# Substitutions in a minibinder against tRNA-specific adenosine deaminase

A helical methionine, with its long and flexible nonpolar side chain, marked the binding site on the target, tRNA-specific adenosine deaminase from a Deltaproteobacteria bacterium. The starting design, a 93-residue minibinder, faced this site mainly with helices 3 and 4.

Target sequence: MTDEEYMRLALLEAESAYDLDEIPIGAVIVDENGRVISKGHNLKEGRKTPILHAEIVALLNLHTQTRRMYLDGCTMYVTLEPCPMCAAALVMERISRIVFAAEDLRYGACGSVYNLVEDRRLNHKIEVTRGVSRDEAEGLMKRFFSKLRED

Starting binder sequence: NEEFDPEKFERTRKSFEDSPRAKALIERAREAFKSGDDEEMYDALDEAYELAHEKIMEAIENGEGAEVILGLAMAGAMLVLELLRMIRERRRQ

Computed backbone of the complex, before any changes:
């Protein structure tokens, strides 16, 4: 499967969040064999705290549903560039690659505002591919926030 | 960037890790693990994520340097990941 095909799966997760009136961000984790081993989208529903980001939800699902301990050889596809906390978590999980659709010009930590994933002061560097399905991810975000303004 | 202060990074990371809120969340999760209270473990995870996110966002809004942002990000990630691993271990039992 191509990067665009995997990002489509992350966008389906983002659409699920949209349908729940959550910020439409989705993520999938793909192993070294091309198998999708986890998925997640932003969660607020039924929780007392602010929205868990899709990356953390995907990590939670992976840790509860698989025996995998480390993400060496794995790729995360995420519809919005990870924030600093999520980027640091992915470094600690030793993921090999991050592919993101839309840049986060306010908090993006994979090159837009900060670059925690290629920072030489960390013991693990992550390969980054940006802009896969950018227009679709940006469109979904714009539709979501336009809906909130009308309400 | 070029003037990264490693002592400030470590102080920031340590300060978060040693904070009463971070320590209390870890202890809450450990007690929930021992008692088999899965709902409390997920609540602790949610609050750990909020604590980390709150501190990072405050630092960004206050214009803190890379040492503070990176230090909070690493310490916050470590707390959240520790709780995720506790949940993983609980589910295996």
């Amino acid at each position: 499967m191509t990067d665009e095909e995997y990002m489509r799966l992350a966008l389906l997760e983002a659409e699920s969040a949209y349908d729940l009136d959550e910020i439409p961000i989705g993520a999938v984790i793909v192993d070294e064999n091309g198998r999708v081993i986890s998925k997640g989208h932003n969660l607020k529903e039924g929780r007392k705290t602010p929205i868990l980001h899709a990356e953390i939800v995907a990590l939670l699902n992976l840790h509860t549903q698989t025996r995998r301990m480390y993400l060496d050889g794995c790729t995360m596809y995420v519809t919005l560039e990870p924030c600093p906390m999520c980027a640091a978590a992915l470094v600690m999980e030793r993921i090999s690659r991050i592919v993101f659709a839309a840049e986060d010009l306010r908090y993006g930590a994979c090159g837009s505002v900060y670059n925690l994933v290629e920072d030489r002061r960390l013991n693990h560097k992550i390969e980054v591919t940006r802009g896969v399905s950018r227009d679709e991810a940006e469109g979904l975000m714009k539709r979501f926030f336009s809906k909130l303004r009308e309400d | 960037n070029e003037e990264f202060d490693p002592e400030k990074f470590e102080r920031t990371r340590k300060s978060f890790e040693d904070s009463p809120r971070a320590k209390a969340l870890i202890e809450r999760a450990r007690e929930a693990f021992k008692s088999g209270d899965d709902e409390e473990m997920y609540d602790a995870l949610d609050e750990a994520y909020e604590l980390a996110h709150e501190k990072i966002m405050e630092a960004i809004e206050n214009g803190e340097g890379a040492e503070v942002i990176l230090g909070l990000a690493m310490a916050g990630a470590m707390l959240v990941l520790e709780l995720l691993r506790m949940i993983r271990e609980r589910r295996r039992q």

All structures and binding effects were computed rather than measured and, however plausible, remain predictions. Each candidate was made from and compared with the current lead, initially the starting design.

## 1. F4->Y

The predicted effect of F4->Y was to leave binding about as it was. Both rings lay against target R121 from a binder loop, suggesting that the added hydroxyl contributed little. The substitution was not kept.

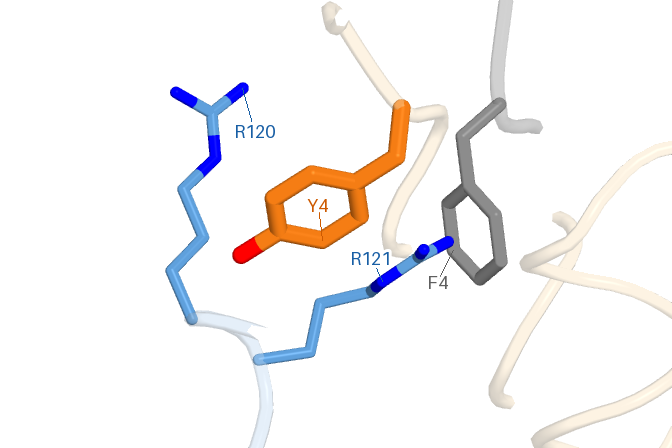
F4->Y beside target R120 and R121, with the old side chain gray, the new one orange and target residues blue. Each close-up shows one of several predicted models, with close polar atoms joined by dashes; the text follows the consensus of the predictions, so the two can differ.

## 2. A77->F

With A77->F, the binder's modelled hold on the target became far looser. The helix 4 alanine had nestled against target A88, A89 and M92, whereas the candidate could not be placed reliably. A phenyl ring probably needed more room than these closely set helices allowed. The lead was unchanged.

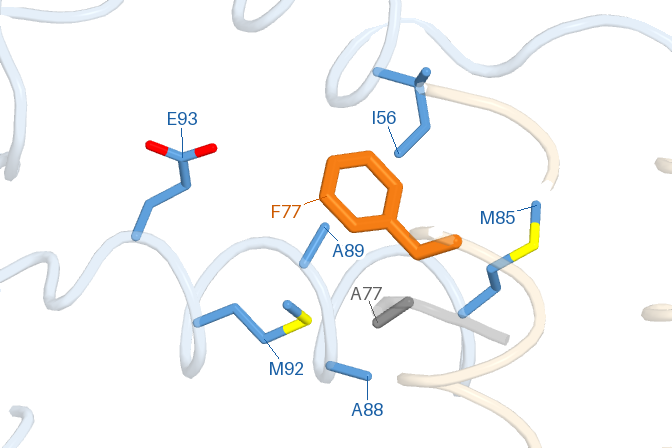
A77->F among target M85, A88, A89 and M92.

## 3. Y49->H and A73->D

Predicted affinity decreased sharply following Y49->H and A73->D. In the lead, Y49 on helix 3 contacted target L52, I56 and M85 and hydrogen-bonded to H53, while A73 on helix 4 met target P84. No dependable binding arrangement emerged, and the pair was discarded. A smaller ring, a buried charge or both could have been responsible.

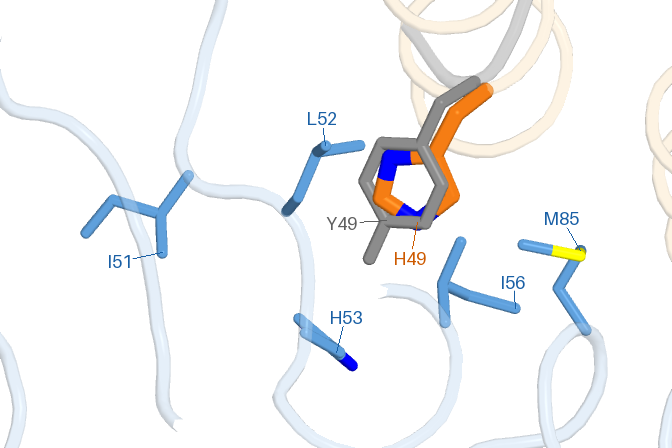
Y49->H, laid onto the earlier design's pose, near target L52, H53, I56 and M85.

## 4. I69->W and L81->W

Together, I69->W and L81->W were expected to weaken binding greatly. On helix 4, I69 had rested on target P84 and Y114, and L81 on target A89, M92 and E93. The candidate's placement was uncertain. Either tryptophan may have been too bulky, and neither was retained.

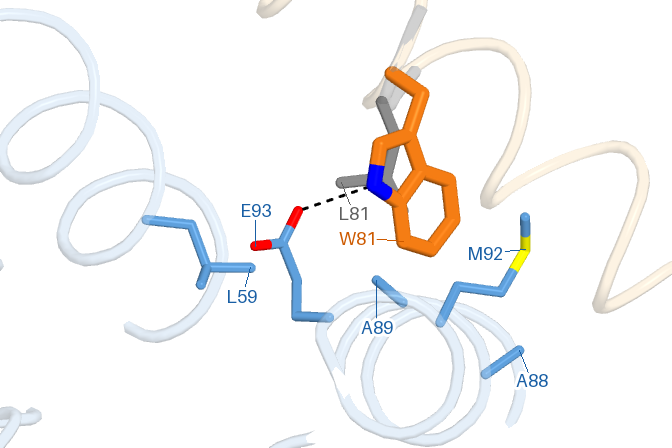
L81->W near target L59, A89, M92 and E93.

## 5. A77->F and L81->I

When A77->F and L81->I were introduced, the computed complex was far weaker. Both original helix 4 residues had touched target A89 and M92, but their replacements could not be located with confidence. A77->F alone had caused a similar loss, so this rejected candidate revealed little about the isoleucine.

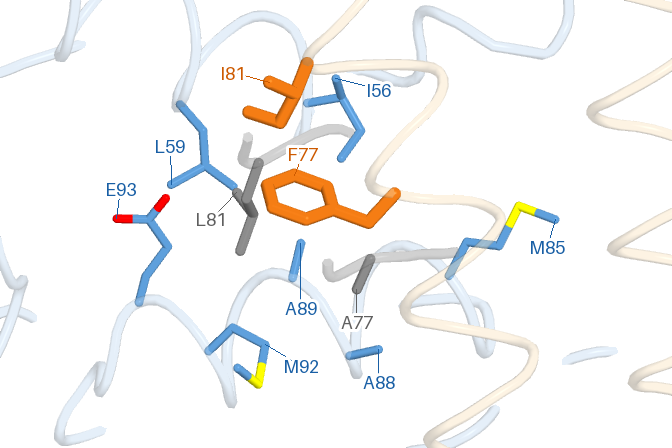
A77->F and L81->I facing target A88, A89, M92 and E93.

## 6. L45->D and A73->I

L45->D with A73->I greatly weakened predicted binding. Binder L45 on helix 3 had covered target L60, and binder A73 had sat against target P84. The candidate found no convincing fit and was dropped. A carboxylate facing leucine and crowding at the proline were both plausible causes.

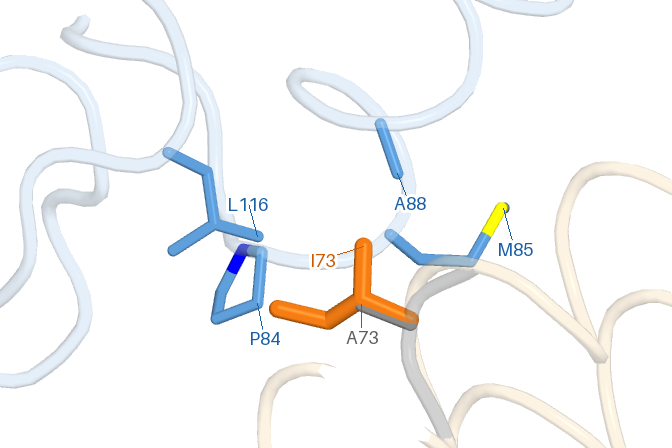
A73->I, laid onto the earlier design's pose, near target P84, M85, A88 and L116.

## 7. R85->Q

The modelled effect of R85->Q was to weaken binding. This helix 4 arginine had no persistent target partner in the current lead, and the glutamine candidate's placement was unreliable, so the contacts did not explain the loss. The starting design remained the lead.

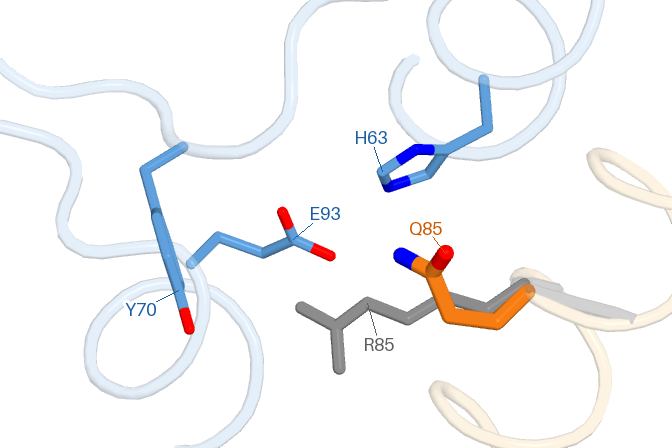
R85->Q near target H63, Y70 and E93.

## 8. I69->V and R92->L

With I69->V and R92->L, the predicted hold became far tighter. Valine preserved the isoleucine's contacts with target P84 and Y114. At the end of helix 4, R92 had placed a positive charge near target R67, whereas leucine only grazed target T66. Binder R88 lost a hydrogen bond to the backbone of target R68.

Relief of charge repulsion was a plausible explanation, although neither substitution was tested alone. The candidate became the current lead.

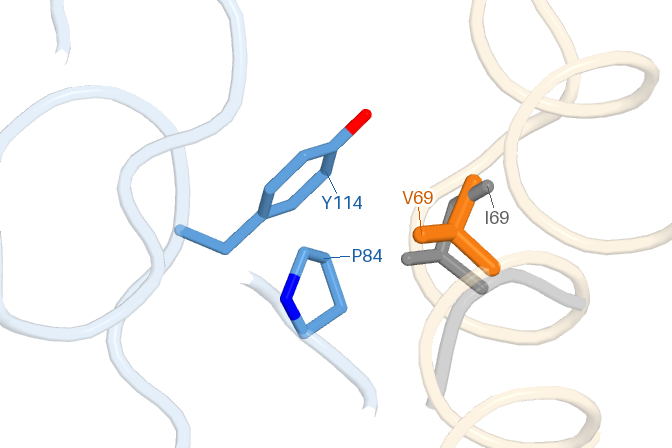
I69->V beside target P84 and Y114.

## 9. R85->Y

Computed affinity increased following R85->Y. In the new lead, R85 formed a salt bridge with target E93. Tyrosine replaced this with a hydrogen bond and also lay against target H63 and M69. Nearby on helix 4, L84 gained contact with target L59 and H63, and binder R88 gained a hydrogen bond to that histidine.

A ring with a polar tip probably offered packing that neither arginine nor glutamine supplied, while still reaching the glutamate. The substitution was carried forward.

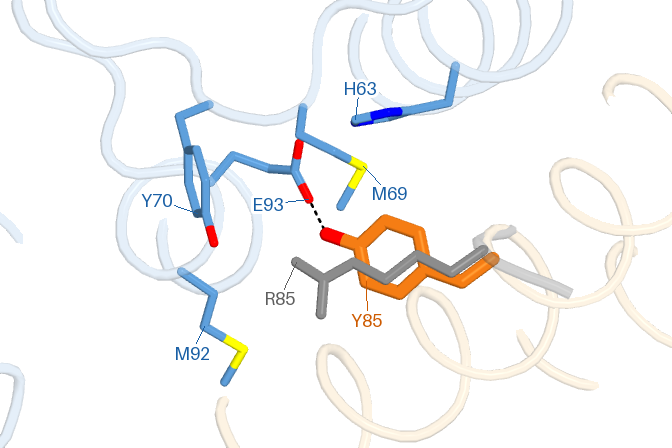
R85->Y among target H63, M69 and E93.

## 10. Y42->A

Y42->A was expected to weaken binding. The helix 3 tyrosine had leaned on target K44 and L60, while alanine merely brushed target R47. The loss of a broad packing surface was the likely cause, and the lead kept its tyrosine.

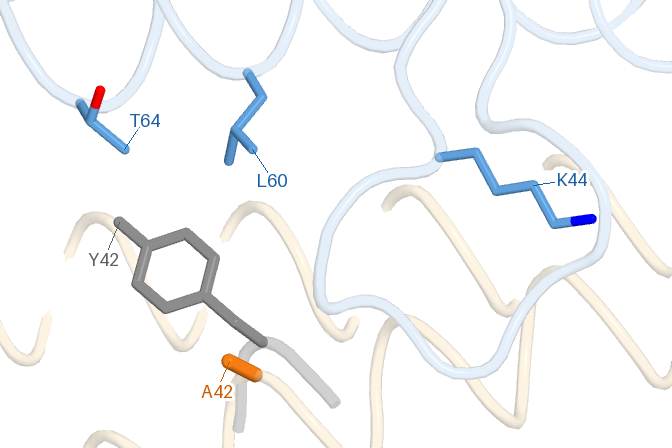
Y42->A near target K44, L60 and T64.

## 11. D43->Y and L81->I

When D43->Y and L81->I were introduced, the modelled complex was weaker. On helix 3, D43 had only skimmed target K48, and tyrosine found no lasting partner. On helix 4, I81 still met target A89 and E93 but lost M92, and binder L84 lost target L59 and H63. Poorer packing by the beta-branched isoleucine was possible, but its effect was not isolated. Neither substitution was kept.

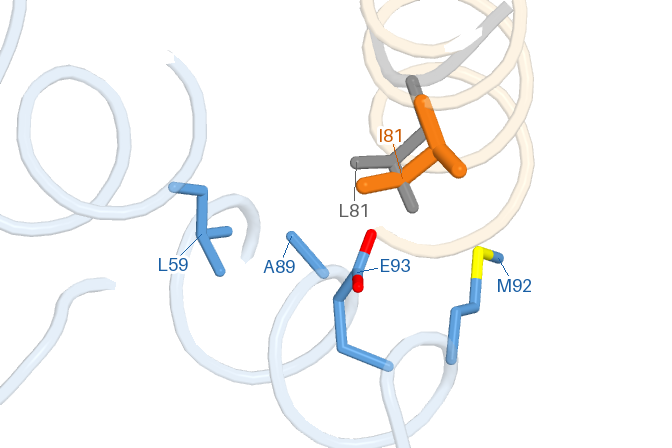
L81->I near target L59, A89, M92 and E93.

## 12. L70->Y

L70->Y strengthened predicted binding. The leucine, early in helix 4, had contacted only target L116. Tyrosine kept that contact, reached target Y114 and D119, and hydrogen-bonded to the backbone of target N115. Its greater length and hydroxyl appeared to suit a loop offering both nonpolar surface and polar groups. This candidate became the current lead.

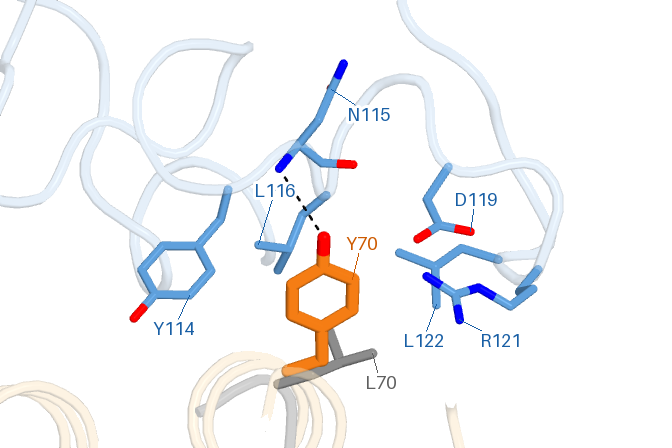
L70->Y beside target Y114, N115, L116 and D119.

## 13. M74->F

The computed effect of M74->F was to leave binding much the same. From helix 4, phenylalanine retained the methionine's contacts with target A88 and M92 and added V91, L116 and L122. Why the wider contact brought no clear benefit was not apparent. The lead kept methionine.

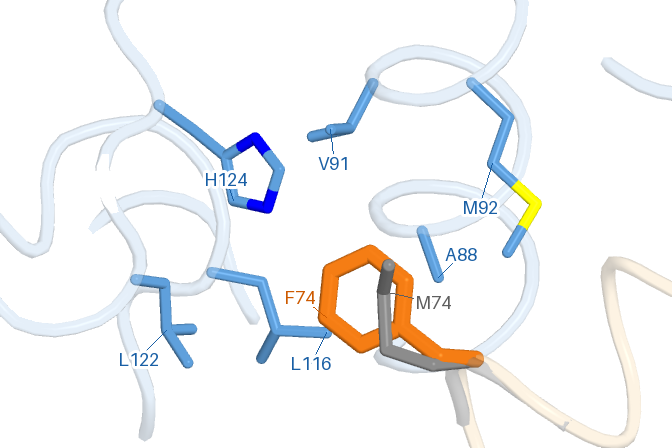
M74->F among target A88, V91, M92, L116 and L122.

## 14. D46->A

With D46->A, the predicted hold was neither clearly tighter nor looser. The helix 3 aspartate had formed a salt bridge with target R47, whereas alanine made only glancing contact with target T49, P50 and L52. The bridge may have contributed little, as is common when water competes for charged groups. Aspartate was retained.

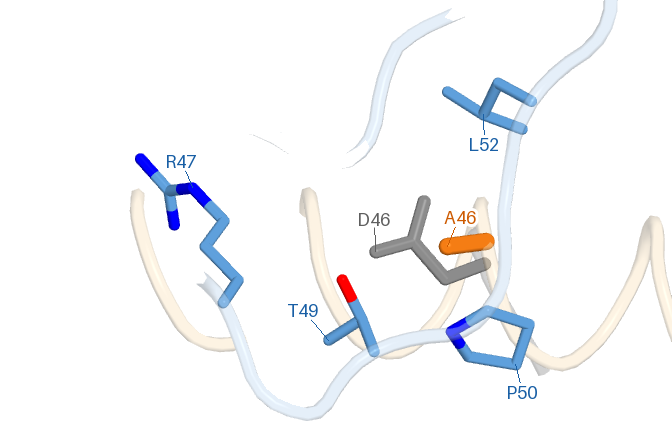
D46->A near target R47, T49, P50 and L52.

## 15. A77->I

Modelled affinity decreased steeply following A77->I. Isoleucine still met target A88 and A89 but traded M92 for M85. On binder helix 3, Y42 and L45 lost target L60, and Y49 lost its packing against target H53 while gaining a hydrogen bond to its backbone. As with phenylalanine, extra bulk at position 77 probably disturbed the seating of the helices. The candidate was rejected.

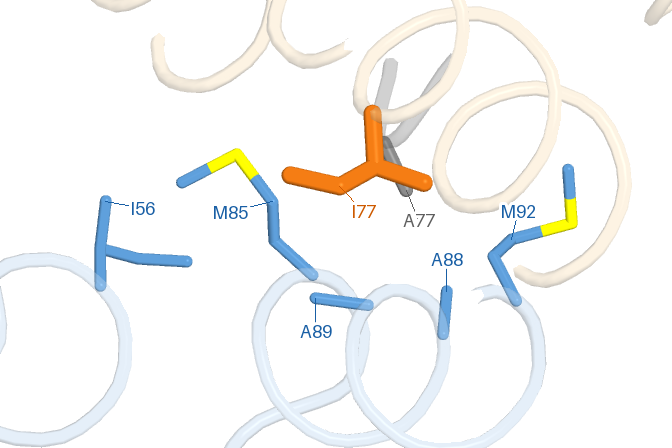
A77->I among target I56, M85, A88, A89 and M92.

## 16. M78->D

M78->D was expected to leave binding essentially unchanged. Both side chains touched target M92 from helix 4. Tolerance of a charge suggested a partly exposed position at the rim of the interface. The substitution was not adopted.

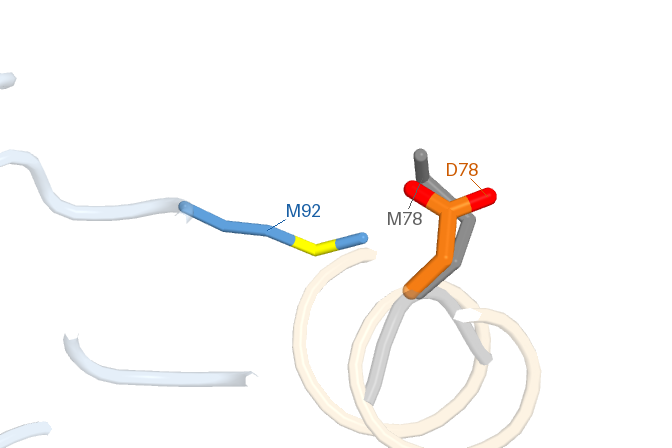
M78->D beside target M92.

## The final design and what the target favored

Candidate 12 was the best overall. It carried I69->V, L70->Y, R85->Y and R92->L, and was predicted to bind far better than the starting design, with a confidently modelled interface.

Final binder sequence: NEEFDPEKFERTRKSFEDSPRAKALIERAREAFKSGDDEEMYDALDEAYELAHEKIMEAIENGEGAEVVYGLAMAGAMLVLELLYMIRERRLQ

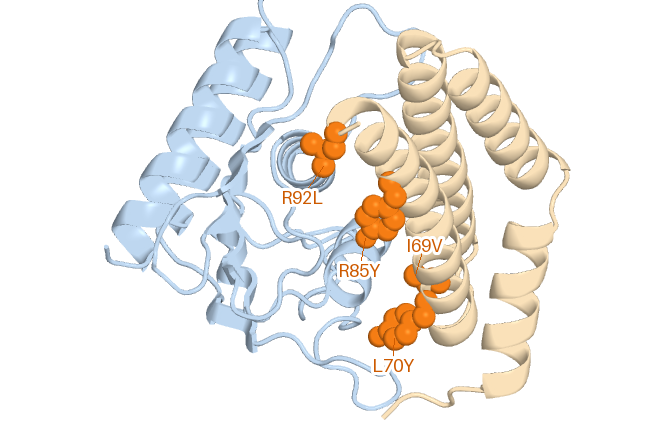
The final complex, with the target pale blue, the binder pale orange and side chains that differ from the start as orange spheres.

The predictions favored a close-fitting, largely nonpolar core, with binder A73, A77 and L81 along the target helix bearing P84, A88, A89 and M92. The case for a small side chain was clearest at position 77. Beside this core, binder Y42 and L45 covered target L60, and binder Y49 engaged target H53. Tyrosine was preferred to alanine at 42, while the evidence for positions 45, 49, 73 and 81 came only from paired substitutions.

Toward the ends of helix 4, the predictions favored tyrosines at 70 and 85, where a ring could both pack and hydrogen-bond. They also favored the pairing of a compact valine at 69 with an uncharged leucine at 92, near target R67. Binder positions 4, 46, 74 and 78 tolerated the substitutions tried without clear gain. The predictions argued against bulk at 77 and glutamine at 85 and, less directly, against charges or oversized rings in the core and a positive charge facing target R67.